# Reshaping a minibinder's interface with a Kelch-like protein

The starting design was an 81-residue minibinder: QPLSQREQLEEIENDREEAYLQRYAAIEAASEAGSAERRAALEALMEENREFQRRLLAQRRLEAQGELTAEQLEEFRRSVN

Its target was a Kelch-like protein from Megamimivirinae: MSQFDATKLLKNYQTKKINFEPYLKCSKLKKYKHISKKNFDKLQPNKTYIKYIKNEDLYQDKNYDKHIRCGGILINGGYFIHDKFYASDNTDKWTHLLLKFVPFPTIIETENGIDEINEYENHIFTIKISNYHLFYRFFNKN

Predicted structure:
């Protein structure tokens, strides 16, 4: 009983009644908009940044900025059959987004007091749409 | 409530990250994978970022010591635009 009620409350919390304004005021989401699945046809592969918040992180504390995941460049959307991703032009079929994370190299301080630049490689990954609140921004036009 | 110096430095870093990502994507769109042209363009972008990161760290160290002035922060903001 209580687990079912908690699940229902989480789904309701994820509906249009959710106020994202504290997150949208963060600098990480400057120029970003919230998007729900019904509007995914607006997304433009290879021209869109995606950032997201885990459902379970939403309003857990006032560290709003730390809840915002860096995400990546939208490559496409699609679905899984078994463990293989299939891209689809039909956004109604999307259960997952395929994203490209490009690391932003930052300086780390080593134990020896020497500053090193952390240069990770980029990688491609997927996220399950139903687990997240999604935000998007298009590439700047020239 | 105005942004703290720490929060202003975070905003500068986030704006720079988005500019970096867009330039990274533009380089990939204009070049072929594995080409010398792509490697050279990405290395130039990474070197520019290394310089930014060193400057940002210096600002953060001053902020942590309570020694960052509003004038220094504003000059940094203008210089990285």
């Amino acid at each position: 009983m209580s687990q079912f009620d908690a699940t229902k409350l989480l789904k309701n919390y994820q509906t249009k009644k959710i106020n994202f304004e504290p997150y949208l005021k963060c600098s990480k989401l400057k120029k970003y908009k919230h998007i729900s699945k019904k509007n995914f046809d607006k997304l433009q592969p290879n021209k869109t940044y995606i950032k997201y918040i885990k459902n379970e992180d939403l309003y857990q504390d006032k560290n709003y900025d730390k809840h915002i995941r860096c995400g990546g460049i939208l490559i496409n959307g699609g679905y899984f059959i078994h463990d293989k991703f299939y891209a689809s032009d039909n956004t109604d079929k999307w259960t997952h987004l395929l994203l490209k994370f490009v690391p932003f190299p930052t300086i780390i301080e080593t134990e020896n007091g020497i500053d090193e630049i952390n240069e990770y490689e980029n990688h491609i990954f997927t996220i399950k749409i139903s687990n997240y609140h999604l935000f998007y921004r298009f590439f700047n036009k020239n | 409530q105005p942004l703290s110096q720490r929060e202003q430095l975070e905003e500068i870093e986030n704006d720079r990250e988005e500019a970096y990502l867009q330039r990274y994507a533009a380089i990939e769109a204009a070049s072929e994978a594995g080409s010398a042209e792509r490697r050279a363009a990405l290395e130039a972008l990474m070197e520019e970022n290394r310089e930014f990161q060193r400057r940002l760290l210096a600002q953060r160290r001053l902020e942590a010591q309570g020694e960052l002035t509003a004038e220094q922060l504003e000059e940094f903001r203008r210089s990285v635009n």

Two binder helices formed the interface. Helix 1 ran from the target's S27 and K30 past K51, R137, Y49 and F139 to K100. Helix 2 lay along target I107 and I117, and both helices met the target loop carrying F104 and P105.

All structures and outcomes here were computed, and none was confirmed by experiment. Each round was compared with the incumbent, the best design up to that point.

## Around the target's F104 loop

Round 1 tried R16->P in helix 1, where the arginine rested against target F104. Compared with the incumbent, the variant showed a loss of predicted affinity and was dropped. It could not be placed reliably on the target, possibly because proline, lacking a backbone amide hydrogen, disturbed the helix.

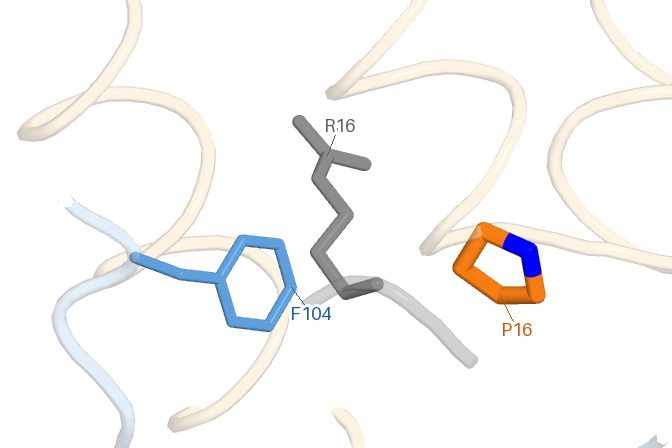
R16->P beside target F104, with the old side chain gray, the new one orange and target residues blue. In every panel, a dashed line is a polar contact in that particular model; the text goes by what most predictions agree on, which may be fewer bonds.

Round 2 made Q53->Y in helix 2, replacing a glutamine that lay along target P105, T106 and I107 and hydrogen-bonded to the P105 backbone. With this substitution, recognition was expected to deteriorate sharply, so Q53 stayed. No dependable binding arrangement emerged. A bulky ring probably could not reproduce the slim amide's fit against the backbone.

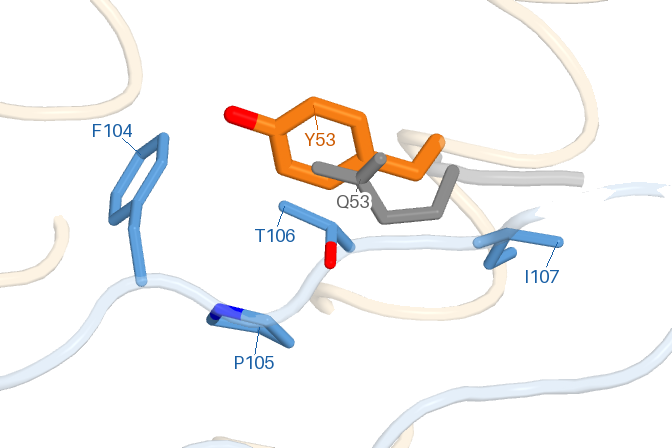
Q53->Y with target F104, P105, T106 and I107.

## Helix 1 near the target's C-terminus and K100

Round 3 introduced A26->E at a position with no consistent target contact. The binder with glutamate was predicted to outbind the incumbent and replaced it. E26 found no steady partner either. Elsewhere, binder E18 gained a backbone hydrogen bond with target R137, while binder Q22 lost one with target Y49 and binder R61 lost its salt bridge to target E109. These contacts did not clearly explain the gain, though longer-range attraction to target K141 may have helped.

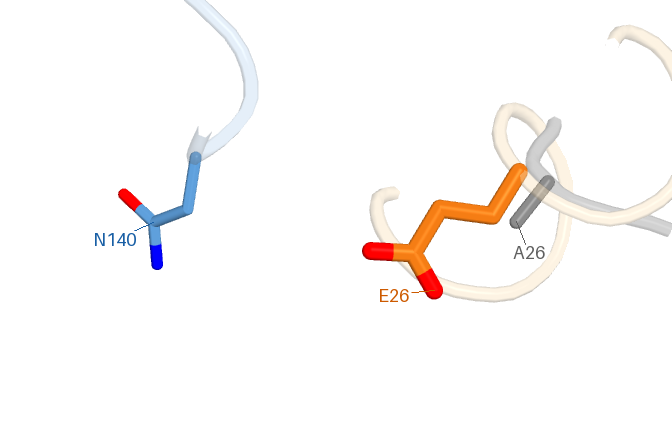
A26->E near target N140.

Round 4 reversed that unpaired charge with E26->R. The computed call was worse, and E26 was retained. Arginine reached the backbone of target N140 and K141 with hydrogen bonds, but binder E18 lost its backbone bond with target R137. The order of glutamate over both alanine and arginine suggested that negative charge mattered more here than direct contact.

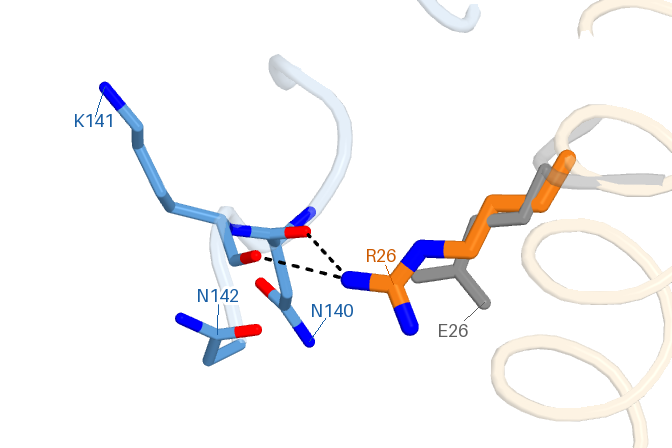
E26->R with target N140, K141 and N142.

Round 5 tested E28->Q on a glutamate that formed a salt bridge with target K100. In the model, this left the binder no better or worse at binding, and E28 remained. Glutamine hydrogen-bonded to the same lysine, so a neutral polar partner apparently sufficed.

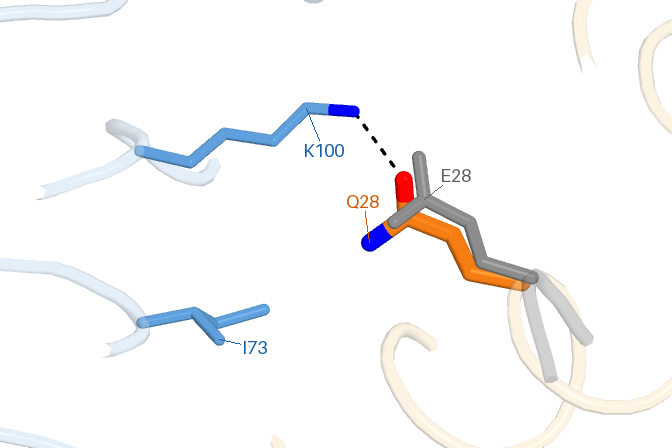
E28->Q with target I73 and K100.

## Along helix 1, from target S27 to K100

Round 6 combined E13->V + N14->D. Binder E13 had only grazed target F104 and T106, while N14 touched and hydrogen-bonded to target S27. The predicted consequence was improved binding, and both substitutions were carried forward. V13 still only brushed F104, whereas D14 kept the S27 contacts and added a salt bridge to target K28. A like-charge approach between binder E10 and target D65 also disappeared. The new bridge was a plausible contributor, but neither substitution was tested alone.

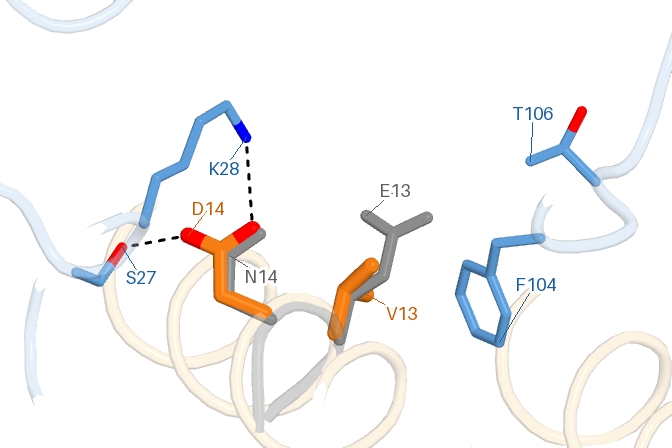
E13->V + N14->D with target S27, K28, F104 and T106.

Round 7 paired V13->M + Y24->D. The valine sat at the fringe of target F104, and the tyrosine leaned on target V102 and hydrogen-bonded to N122. Against the incumbent, predicted affinity fell steeply, and the pair was discarded. The complex could not be modelled with confidence. Exchanging an aromatic ring for a short acid beside a nonpolar residue was a likely cause, although methionine may have shared the blame.

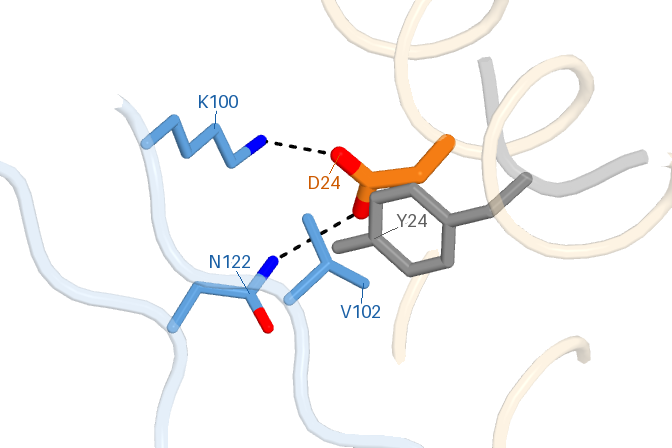
Y24->D with target K100, V102 and N122.

Round 8 returned to the salt bridge with target K100 through E28->S. Recognition was predicted to deteriorate greatly, and E28 again stayed. Serine held no lasting contact with the target. Since glutamine had been tolerated, the position seemed to need a polar group long enough to reach the lysine, whether charged or not.

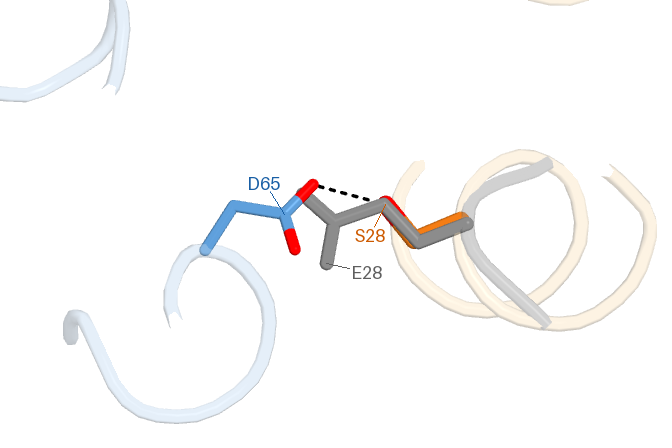
E28->S with target D65, the old binder laid onto the new pose.

## The middle of helix 2

Round 9 made R50->E, where arginine lay against target I117 and formed a salt bridge with E119. This binder was predicted to underperform the incumbent by a wide margin and was set aside. E50 still touched I117 but lost the bridge, and binder E18 and Q22 lost hydrogen bonds with target R137. Either the acid facing E119 or the loosening of helix 1 could have contributed.

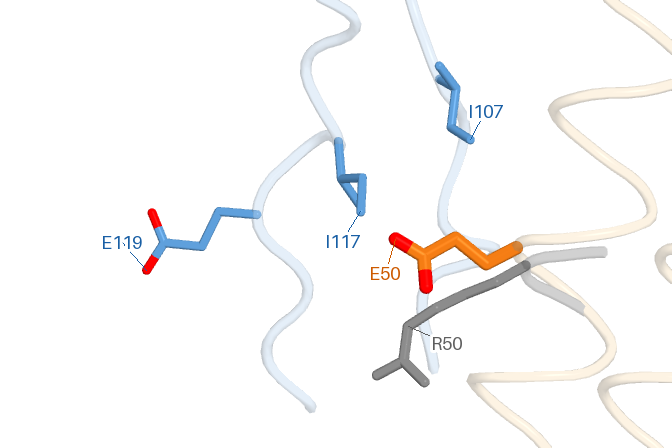
R50->E with target I107, I117 and E119.

Round 10 tried N49->R on an asparagine hydrogen-bonded to the backbone of target P105. The modelled verdict was far worse, so N49 was kept. Arginine preserved that bond and contacted target F104, but the binder shifted. Despite some new contacts, binder D14 lost its bridge to target K28, and binder E17 lost touch with F104. Accommodating the longer side chain probably pulled helix 1 out of position.

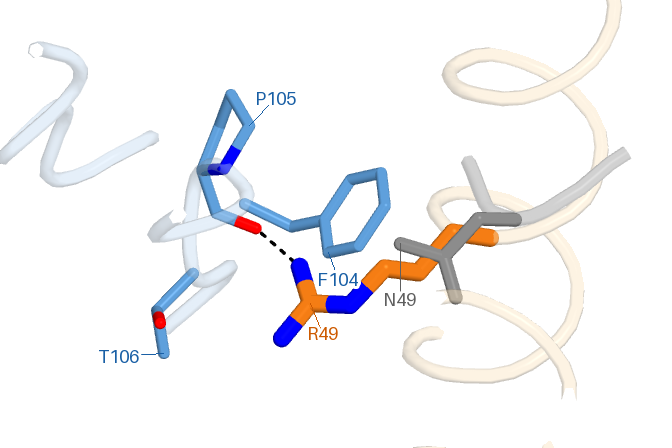
N49->R with target F104, P105 and T106.

## Helix 1 against the basic surface and Y49

Round 11 applied D14->Q to the aspartate that bonded with target S27 and K28. In the model, the binder became much worse at binding, and D14 stayed. Glutamine touched both residues but made neither the hydrogen bond nor the salt bridge, and hydrogen bonds to target R137 were also lost. A short acid therefore appeared well suited to this loop.

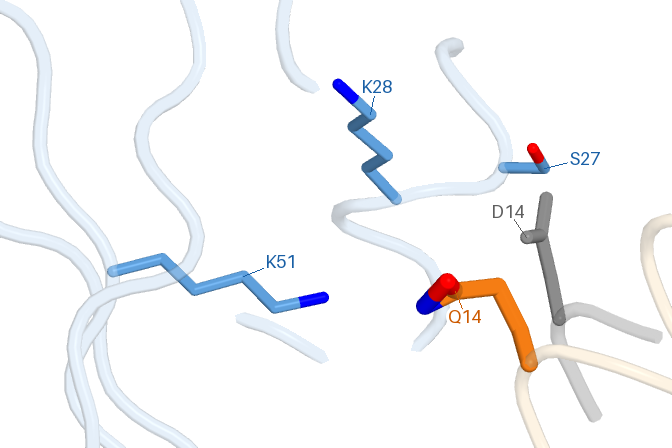
D14->Q with target S27, K28 and K51.

Round 12 introduced Q22->D. In the incumbent, this glutamine rested on target F139 and hydrogen-bonded to its backbone and to R137. The computed result was stronger binding, and the variant became the incumbent. D22 formed a salt bridge with R137, sat against F139 and N140, and hydrogen-bonded to the side chain and backbone of N140. Binder Y24 also reached target I73. Adding a charge pair while retaining hydrogen bonding likely accounted for the gain.

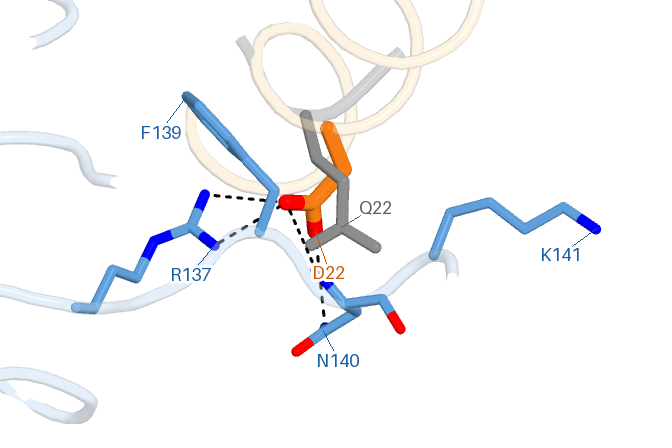
Q22->D with target R137, F139, N140 and K141.

Round 13 made L21->G, removing a side chain nestled against target Y49 and V102. Relative to the incumbent, the variant showed a large loss of predicted affinity and was rejected. Glycine scarcely reached either residue, and binder E18 turned from target Y32 and K51 toward K31. Lost nonpolar packing, perhaps with a more flexible helix, was the likely reason.

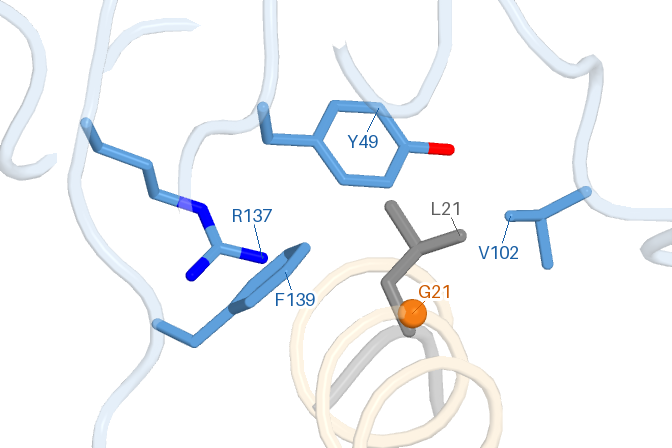
L21->G with target Y49, V102, R137 and F139.

## Charge pairs with target K30 and E119

Round 14 tested D15->Y on a helix 1 aspartate paired with target K30. Recognition was expected to continue essentially unaltered, and D15 was retained. Tyrosine made no steady contact, and binder E11 also lost its bridge to K30, suggesting that pairing with this lysine contributed little.

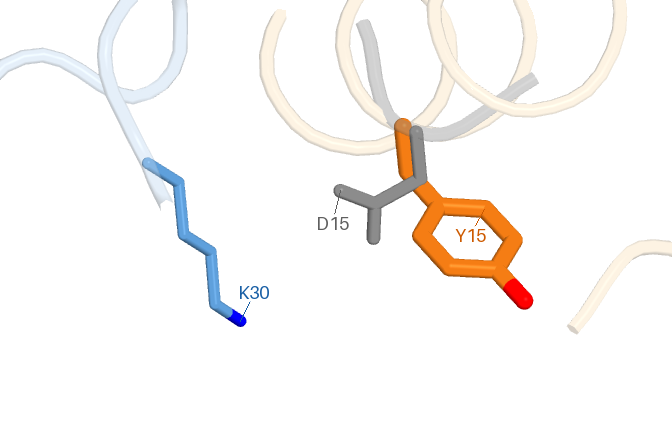
D15->Y beside target K30.

Round 15 repeated R50->E, now in an incumbent carrying D22, with the arginine still contacting target I117 and E119. This time the variant roughly matched the incumbent in predicted binding, and R50 stayed. E50 again kept I117 and lost the bridge. Binder M46 and Q53 lost a contact with target E119 and a bond to the I107 backbone, respectively, but the R137 contacts survived. D22 may have anchored helix 1 well enough to absorb the change, a reminder that a substitution's effect can depend on its background.

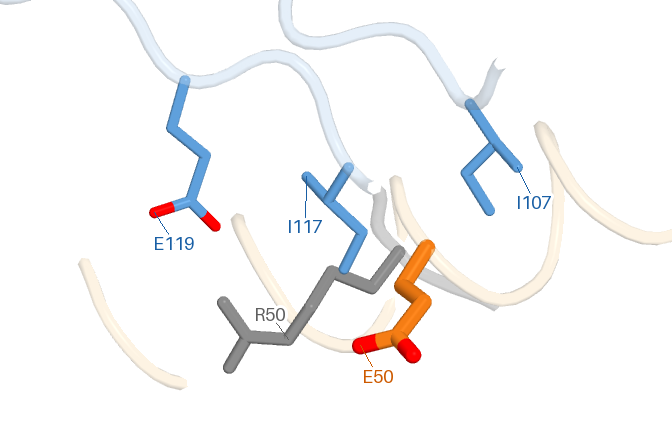
R50->E in the D22 background, with target I107, I117 and E119.

## The nonpolar patch at target Y49 and V102

Round 16 combined L21->D + A25->V, where leucine contacted target Y49 and V102 and alanine touched target F139. Binding was predicted to worsen, and neither substitution was kept. D21 stayed against Y49, adding a backbone hydrogen bond, but lost V102, while V25 reached target Y49, I73 and F139. Placing a charge on this nonpolar patch was probably costly, though valine's own effect could not be separated.

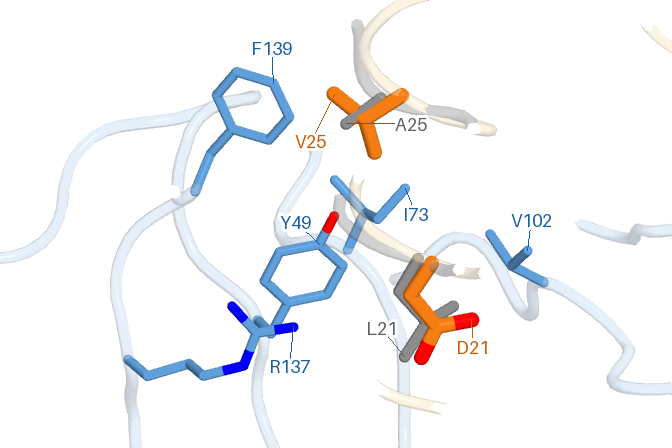
L21->D + A25->V with target Y49, I73, V102, R137 and F139.

Round 17 tried L21->F at the same contact with target Y49 and V102. The computed call was no real difference, so L21 remained. Phenylalanine kept both contacts, and binder Y20 gained others with target V102 and P103. The site seemed to accept either large hydrophobic side chain.

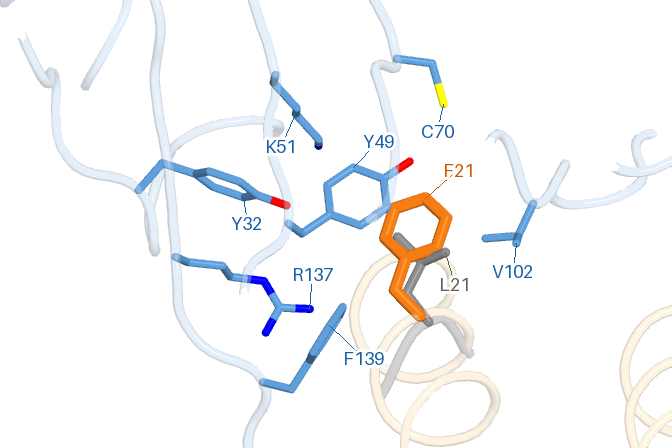
L21->F with target Y49, V102 and neighbours including R137 and F139.

## The interface as a whole

The best design carried E13->V + N14->D + Q22->D + A26->E. It was predicted to bind far better than the start, with a confidently modelled interface.

Its sequence was: QPLSQREQLEEIVDDREEAYLDRYAEIEAASEAGSAERRAALEALMEENREFQRRLLAQRRLEAQGELTAEQLEEFRRSVN

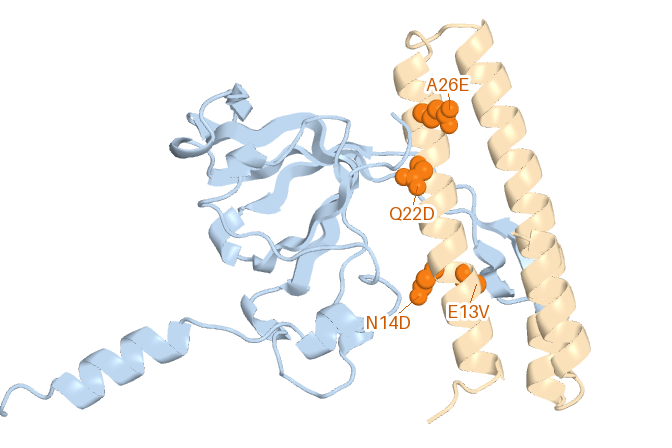
The final complex, with the target pale blue, the binder pale orange and side chains that differ from the start as orange spheres.

The predictions favored an acidic helix 1 facing the target's basic residues: aspartate at binder position 14 for K28, aspartate at 22 for R137, and glutamate at 26, even without a direct partner. They also favored a large hydrophobic side chain at 21 against target Y49 and V102, and a long polar one at 28 to reach K100. Binder N49 and Q53 were best left in place by the F104 loop, as probably was Y24 at target V102. Binder D15 appeared replaceable, and arginine was the safer choice at 50, where glutamate was tolerated only alongside D22.

The changes to avoid were proline at 16, glycine and probably an acid at 21, glutamine at 14, arginine at 26, a side chain too short at 28, and added bulk at 49 or 53.